# Substitutions in a minibinder against ClpS

The target is the ATP-dependent Clp protease adaptor protein ClpS from Saccharomonospora.

Target sequence: MTERTARGRWHVDLHHDDVNRYPGMAFVLRHVCGLDKETGVALADEAQRHGTARVLSCDTRDDAERIVAEIQLLGVRATVSVASEDAG

Starting binder sequence: MADILEEAEDENDYEFWRKIALAIMDTDDTEEIKKYLKRAIKYYKNRSPNPEFLNFIRIAERYLKKQ

Computed backbone of the complex, before any changes:
Amino acid sequence: MTERTARGRWHVDLHHDDVNRYPGMAFVLRHVCGLDKETGVALADEAQRHGTARVLSCDTRDDAERIVAEIQLLGVRATVSVASEDAG
Amino acid sequence: MADILEEAEDENDYEFWRKIALAIMDTDDTEEIKKYLKRAIKYYKNRSPNPEFLNFIRIAERYLKKQ
């Protein structure tokens, strides 16, 4: 692991489905996740094209879970994953 | 802004929705965000409901309610 902040690093992943289409994904990325415009558009496109997009990395599980909860309150599917678990 | 909405009327729903999403992404002004969300809701209700945009409309309504 080359990054010291990646120890137990927690990812927020957004998932595409038939309900969560491009405009909603982009809005959440910009105004809930706090990403800049270009990043939010790119990740919304990635989620639409590939089914999922990794949009944030957090130092603690609690931070990732709080962000996921806010996303889910708006009706967008999101999950937390652990960086050391991404070997699959 | 008005160009984004008018330009989309004959293209297809995807171009309208893409442009409205980009316009919302370009601003931090809550009043502009609310304006664009209200226009998106109006557009959706004036055309045949498309399930692809249902979630965005729900997100928009929840956001406007919290403001």

All structures and effects on binding described here are a computational model's estimates, and none has been measured.

## Mutant 1

What happens when the binder changes Thr27 to Leu in a loop and Arg62 to Tyr in helix 3?

Result: Predicted binding is weaker than for the starting design, which remains the baseline. Thr27 only grazes target Arg30 and His31, while Arg62 hydrogen bonds to the backbone of target Leu73 and Leu74. Losing those bonds may matter, but the mutant cannot be placed reliably on ClpS.

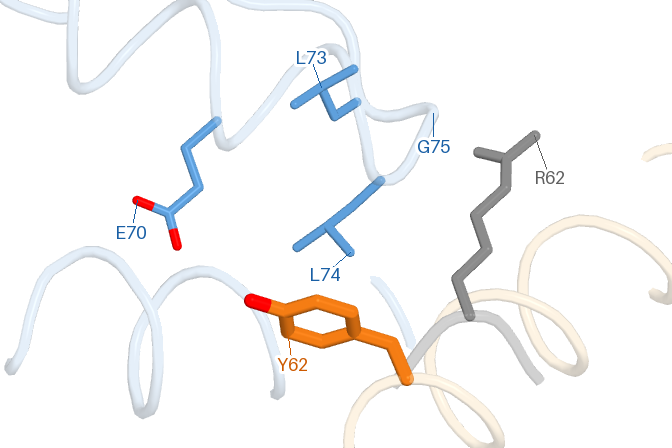
Binder Arg62 to Tyr, with the old side chain gray, the new one orange, and target Glu70, Leu73, Leu74 and Gly75 blue. Dashes in these pictures mark polar contacts in a single prediction; the description keeps to bonds found in a majority of the models.

## Mutant 2

What does Thr27 to Ala do alone in that binder loop?

Result: Predicted affinity decreases. The mutant has no dependable modelled position on the target, and threonine's marginal contacts do not explain why.

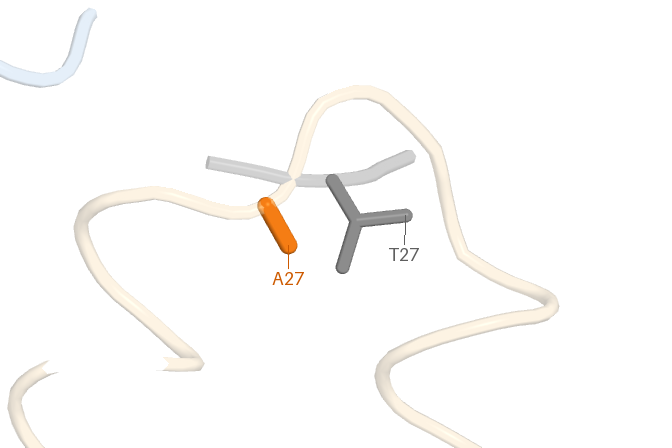
Binder Thr27 to Ala, with no target residue close enough to draw.

## Mutant 3

How does the binder respond to Phe53 to Trp in helix 3?

Result: Predicted binding is essentially unchanged, and Phe53 stays. Either ring rests against target Pro23, and the larger one finds no additional partner.

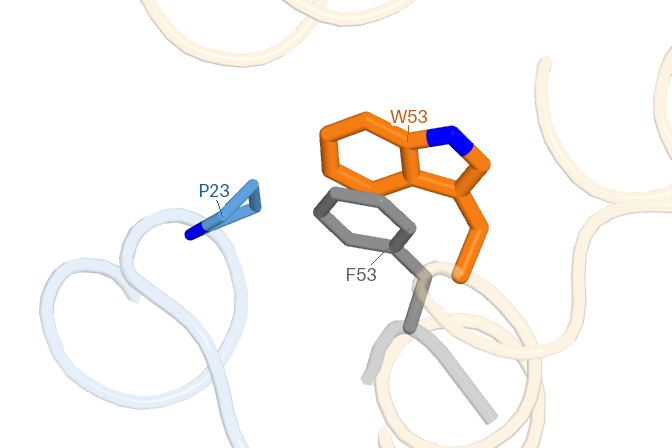
Binder Phe53 to Trp beside target Pro23.

## Mutant 4

What follows from Asp28 to Glu in the binder's loop with Phe56 to Tyr in helix 3?

Result: The modelled interaction gets weaker. In the baseline, Asp28 forms a salt bridge with target Arg30, and Phe56 lies against target Pro23 and Gly24. A longer acid or an added hydroxyl might fit poorly, but the mutant's placement is too uncertain to tell.

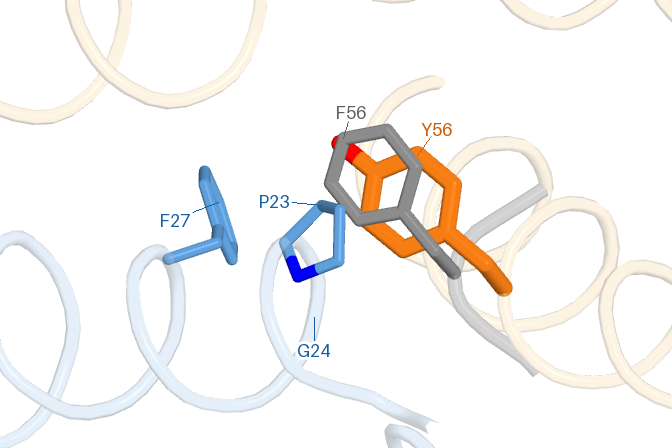
Binder Phe56 to Tyr near target Pro23, Gly24 and Phe27.

## Mutant 5

What if the binder takes Met25 to Ile in helix 1 and Ala60 to Val in helix 3?

Result: Predicted affinity is much higher, and this mutant becomes the baseline. Met25 stretches across target Ala26, Arg30, Lys37, Gly40 and Val41. Ile25 instead sits against target Pro23, Ala26 and Phe27, keeping a backbone hydrogen bond to Arg30 and adding one to His31. Val60 also reaches target Phe27, whereas Ala60 has no consistent partner.

Elsewhere, binder Tyr63 gains contact with target His31 and Leu74, while binder Ile24 and Ile33 lose their links to His31. The two branched, nonpolar side chains plausibly enclose target Phe27 more snugly, though neither substitution can be credited alone.

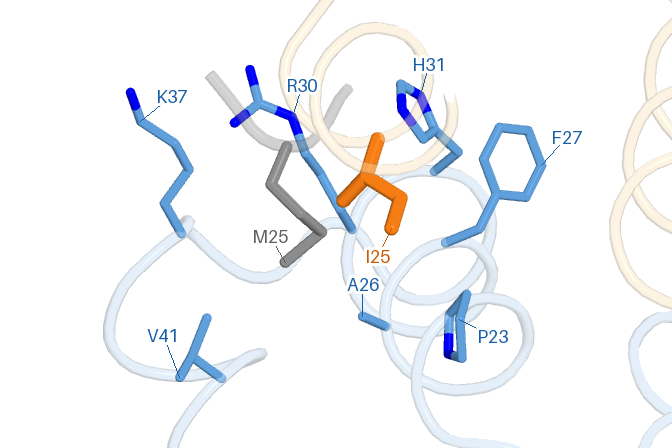
Binder Met25 to Ile among target Pro23, Ala26, Phe27, Arg30, His31, Lys37 and Val41.

## Mutant 6

What comes of shortening two binder side chains, Ile25 to Val and, in helix 3, Glu52 to Asp?

Result: Predicted affinity stays about level, so the baseline stands. Val25 gives up target Pro23 but retains Ala26, Phe27 and the backbone hydrogen bonds. Asp52 preserves the salt bridge to target Arg21, so both shorter residues appear to do much the same job.

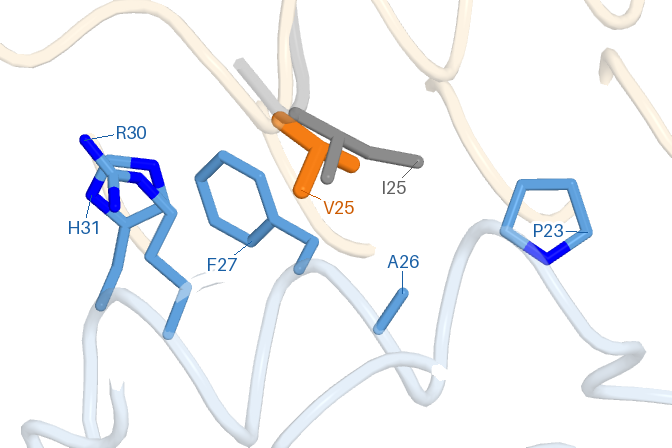
Binder Ile25 to Val with target Pro23, Ala26, Phe27, Arg30 and His31.

## Mutant 7

How do Asp26 to Asn in binder helix 1 and Ile59 to Val in helix 3 fare?

Result: There is little change in predicted binding, and neither is kept. Asn26, like the aspartate, hydrogen bonds to target Arg30 and touches Lys37. Val59 holds on to target Val76 but loses Gly24 and Leu74, contacts that seem dispensable in this pairing.

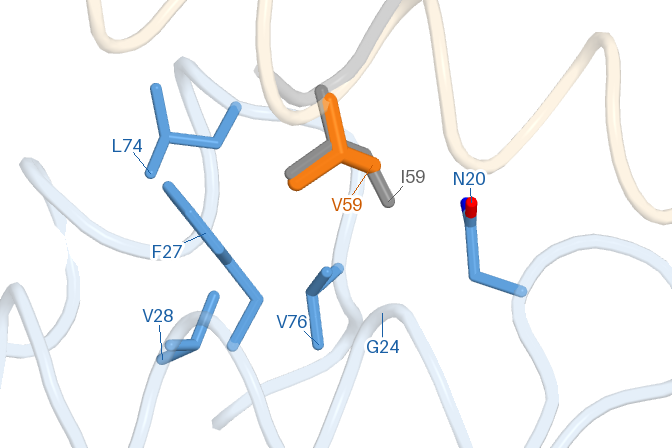
Binder Ile59 to Val near target Gly24, Phe27, Leu74 and Val76.

## Mutant 8

What does the binder's Thr27 to Ala do now that Ile25 and Val60 are present?

Result: Predicted binding is improved, and Ala27 joins the baseline. The residue's backbone hydrogen bond moves from target His31 to Arg30. Binder Ile24 regains its backbone bond to His31, and Ile33 in binder helix 2 now meets target Phe27 and His31.

A smaller loop residue may let its neighbours settle closer. The same substitution lowers predicted affinity in mutant 2, so any such benefit depends on the surrounding interface.

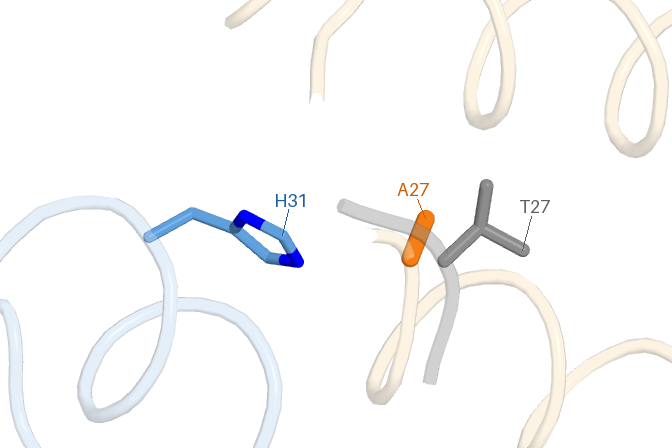
Binder Thr27 to Ala beside target His31.

## Mutant 9

What is the effect of Ile20 to Leu in binder helix 1 together with Ile59 to Leu?

Result: The modelled interaction is about as strong as before, and both isoleucines stay. Position 20 has no lasting target contact in either form. Leu59 keeps target Leu74 and trades Val76 for Gly24, Phe27 and Val28, so wider contact need not raise predicted affinity.

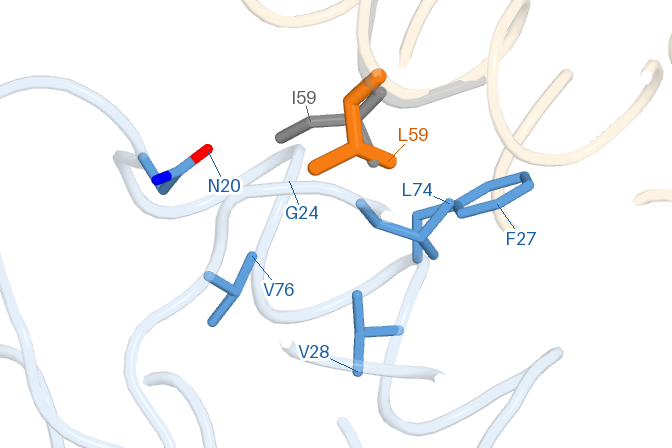
Binder Ile59 to Leu near target Gly24, Phe27, Val28, Leu74 and Val76.

## Mutant 10

What happens with two aromatic substitutions in the binder, Ile24 to Tyr in helix 1 and Glu52 to Trp?

Result: Predicted affinity decreases sharply. Tyr24 retains the contacts with target Phe27 and His31, while Trp52 still touches target Arg21 but cannot form the salt bridge. Binder Ile25 also shifts from target Pro23 and Phe27 toward Arg30 and Lys37, losing its backbone bond to His31. The missing charge, crowding by tyrosine, or both could be responsible.

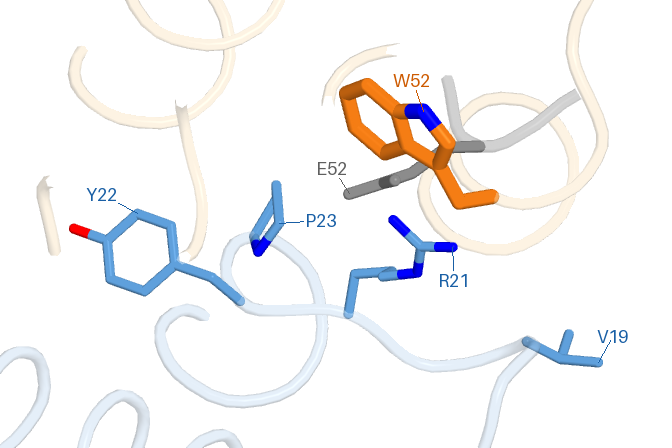
Binder Glu52 to Trp with target Val19, Arg21, Tyr22 and Pro23.

## Mutant 11

How does binder helix 3 respond to Phe56 to Tyr combined with Tyr63 to Leu?

Result: Predicted binding is far weaker. Tyr56 still meets target Pro23, Gly24 and Phe27. Leu63 keeps target Phe27, His31 and Leu74 but no longer reaches Val32, and binder Ile33 loses Phe27. Leucine may cover this patch less fully, and burying a hydroxyl at position 56 may be costly. Both mutants carrying Tyr56 lose predicted affinity, but neither isolates it.

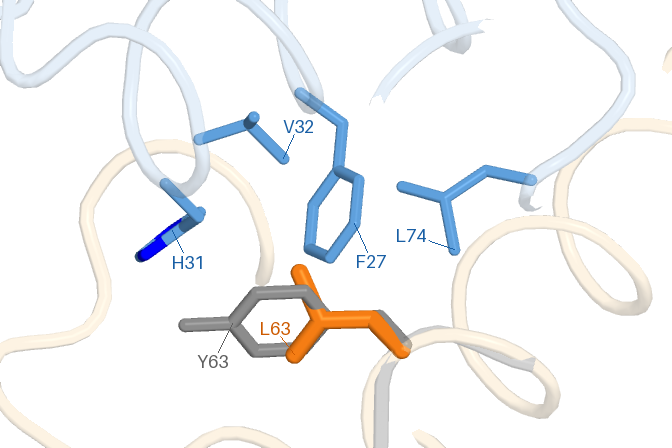
Binder Tyr63 to Leu against target Phe27, His31, Val32 and Leu74.

## Mutant 12

What about Ile25 to Leu and Ala27 to Phe, where binder helix 1 runs into the loop?

Result: Predicted binding is reduced. Leu25 leaves target Pro23 and picks up Arg30 and Lys37, somewhat like the original methionine. The binder's new Phe27 only skims the target and lacks alanine's backbone bond to Arg30. Binder Ile24 and Ile33 both lose target His31, which suggests that the pair undoes the fit gained in mutant 8.

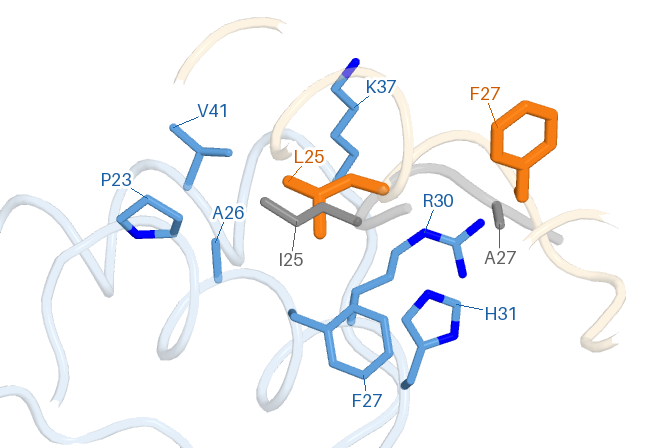
Binder Ile25 to Leu and Ala27 to Phe near target Pro23, Ala26, Phe27, Arg30, His31 and Lys37.

## Mutant 13

What does adding a charge to binder helix 3 through Asn55 to Asp do?

Result: Predicted affinity hardly moves, and Asn55 stays. The asparagine touches target Val19 and hydrogen bonds to its backbone, whereas aspartate merely brushes target Asp18. Binder Asp26 also loses its salt bridge to target Lys37, and binder Ile59 its contact with target Leu74. These losses carry no evident cost here.

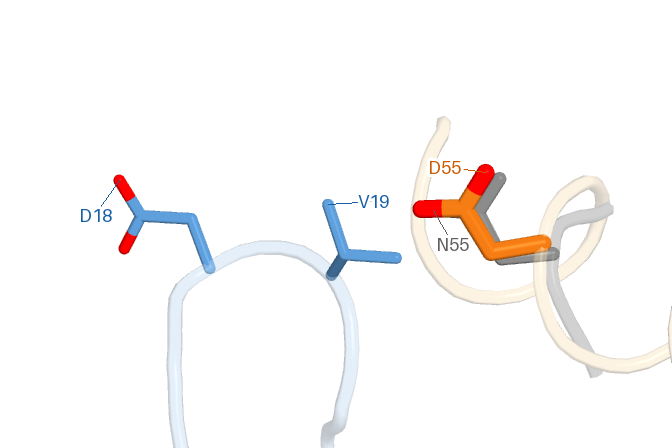
Binder Asn55 to Asp beside target Asp18 and Val19.

## Mutant 14

What follows from Asn12 to Pro in a binder loop with Asp26 to Glu in helix 1?

Result: The modelled interaction gets stronger, and both substitutions enter the baseline. Position 12 makes no regular target contact before or after. Glu26 keeps aspartate's backbone bond to target Arg30 and salt bridge to Lys37, and binder Ile4 newly touches target Pro23. Proline might stiffen the loop, or glutamate reach the lysine more easily, but the contacts do not settle the cause.

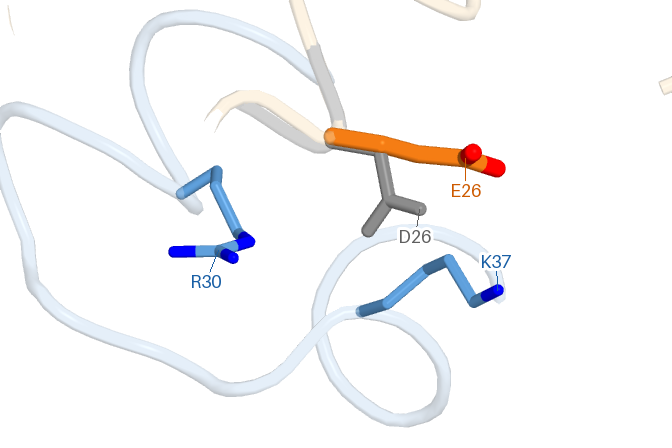
Binder Asp26 to Glu with target Arg30 and Lys37.

## Mutant 15

What if binder helix 3 carries both Phe56 to Val and Arg62 to Val?

Result: Predicted affinity is much lower. Val56 keeps target Pro23 and Gly24 but falls short of Phe27. Val62 still touches target Leu74, but its side chain cannot donate arginine's hydrogen bond to that backbone. Either loss could matter, and new hydrogen bonds from binder Asn55 to target Asn20 and Arg21 apparently do not compensate.

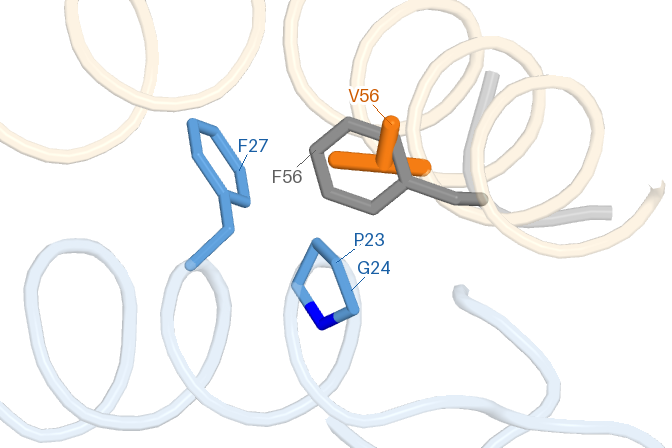
Binder Phe56 to Val near target Pro23, Gly24 and Phe27.

## Mutant 16

How does the binder fare with Ile20 to Leu and, in helix 2, Arg39 to Gln?

Result: Predicted binding is weaker. Neither position engages the target consistently, before or after, so the contacts offer no explanation.

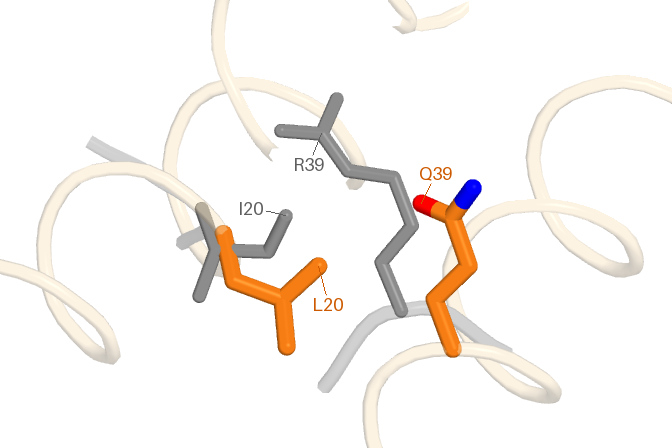
Binder Ile20 to Leu and Arg39 to Gln, with no target residue near enough to show.

## Mutant 17

What is the effect of Asp13 to Met at the start of binder helix 1?

Result: Predicted affinity decreases, although neither residue has a stable target contact. Aspartate often stabilizes the beginning of a helix, so an effect on the binder's own fold is possible.

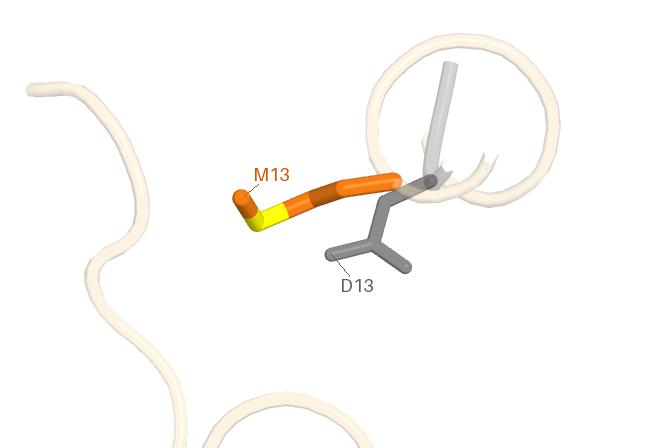
Binder Asp13 to Met, with no target residue within drawing range.

## What does this target want from a binder?

The best design overall is mutant 14, with far stronger predicted binding than the start. It carries Asn12 to Pro, Met25 to Ile, Asp26 to Glu, Thr27 to Ala and Ala60 to Val.

Final binder sequence: MADILEEAEDEPDYEFWRKIALAIIEADDTEEIKKYLKRAIKYYKNRSPNPEFLNFIRIVERYLKKQ

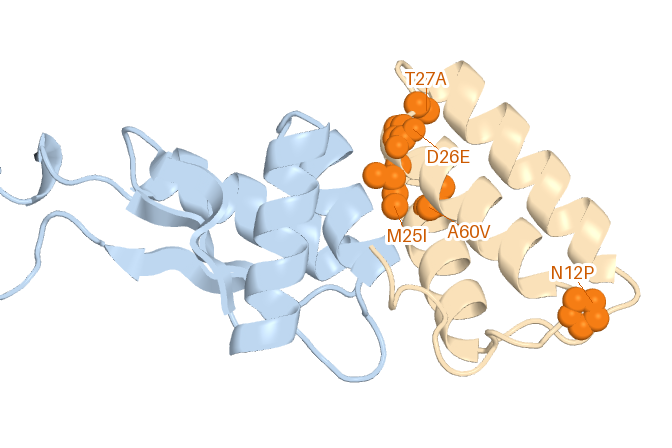
The final complex, with the target pale blue, the binder pale orange and side chains that differ from the start as orange spheres.

The predictions favor a nonpolar enclosure around target Phe27, built from binder Ile24, Ile25, Ile33, Phe56, Val60 and Tyr63. Binder position 25 suits a compact, branched isoleucine or valine, while 56 and 63 do best with their original aromatic rings. Once Ile25 and Val60 are present, a small alanine at binder position 27 is preferred, alongside backbone hydrogen bonds from helix 1 to target His31.

Around this core, the favored design places acidic Glu26, Asp28 and Glu52 by target Lys37, Arg30 and Arg21 respectively, and binder Arg62 donates a hydrogen bond to the backbone of target Leu74. Binder positions 53, 55 and 59 appear to tolerate similar side chains.

The largest predicted losses argue against pairing bulky aromatics at binder positions 24 and 52, or replacing Phe56 along with Arg62 or Tyr63, though individual blame is uncertain. The predictions also favor caution away from the interface, where replacing binder Asp13 with methionine is enough to weaken modelled binding.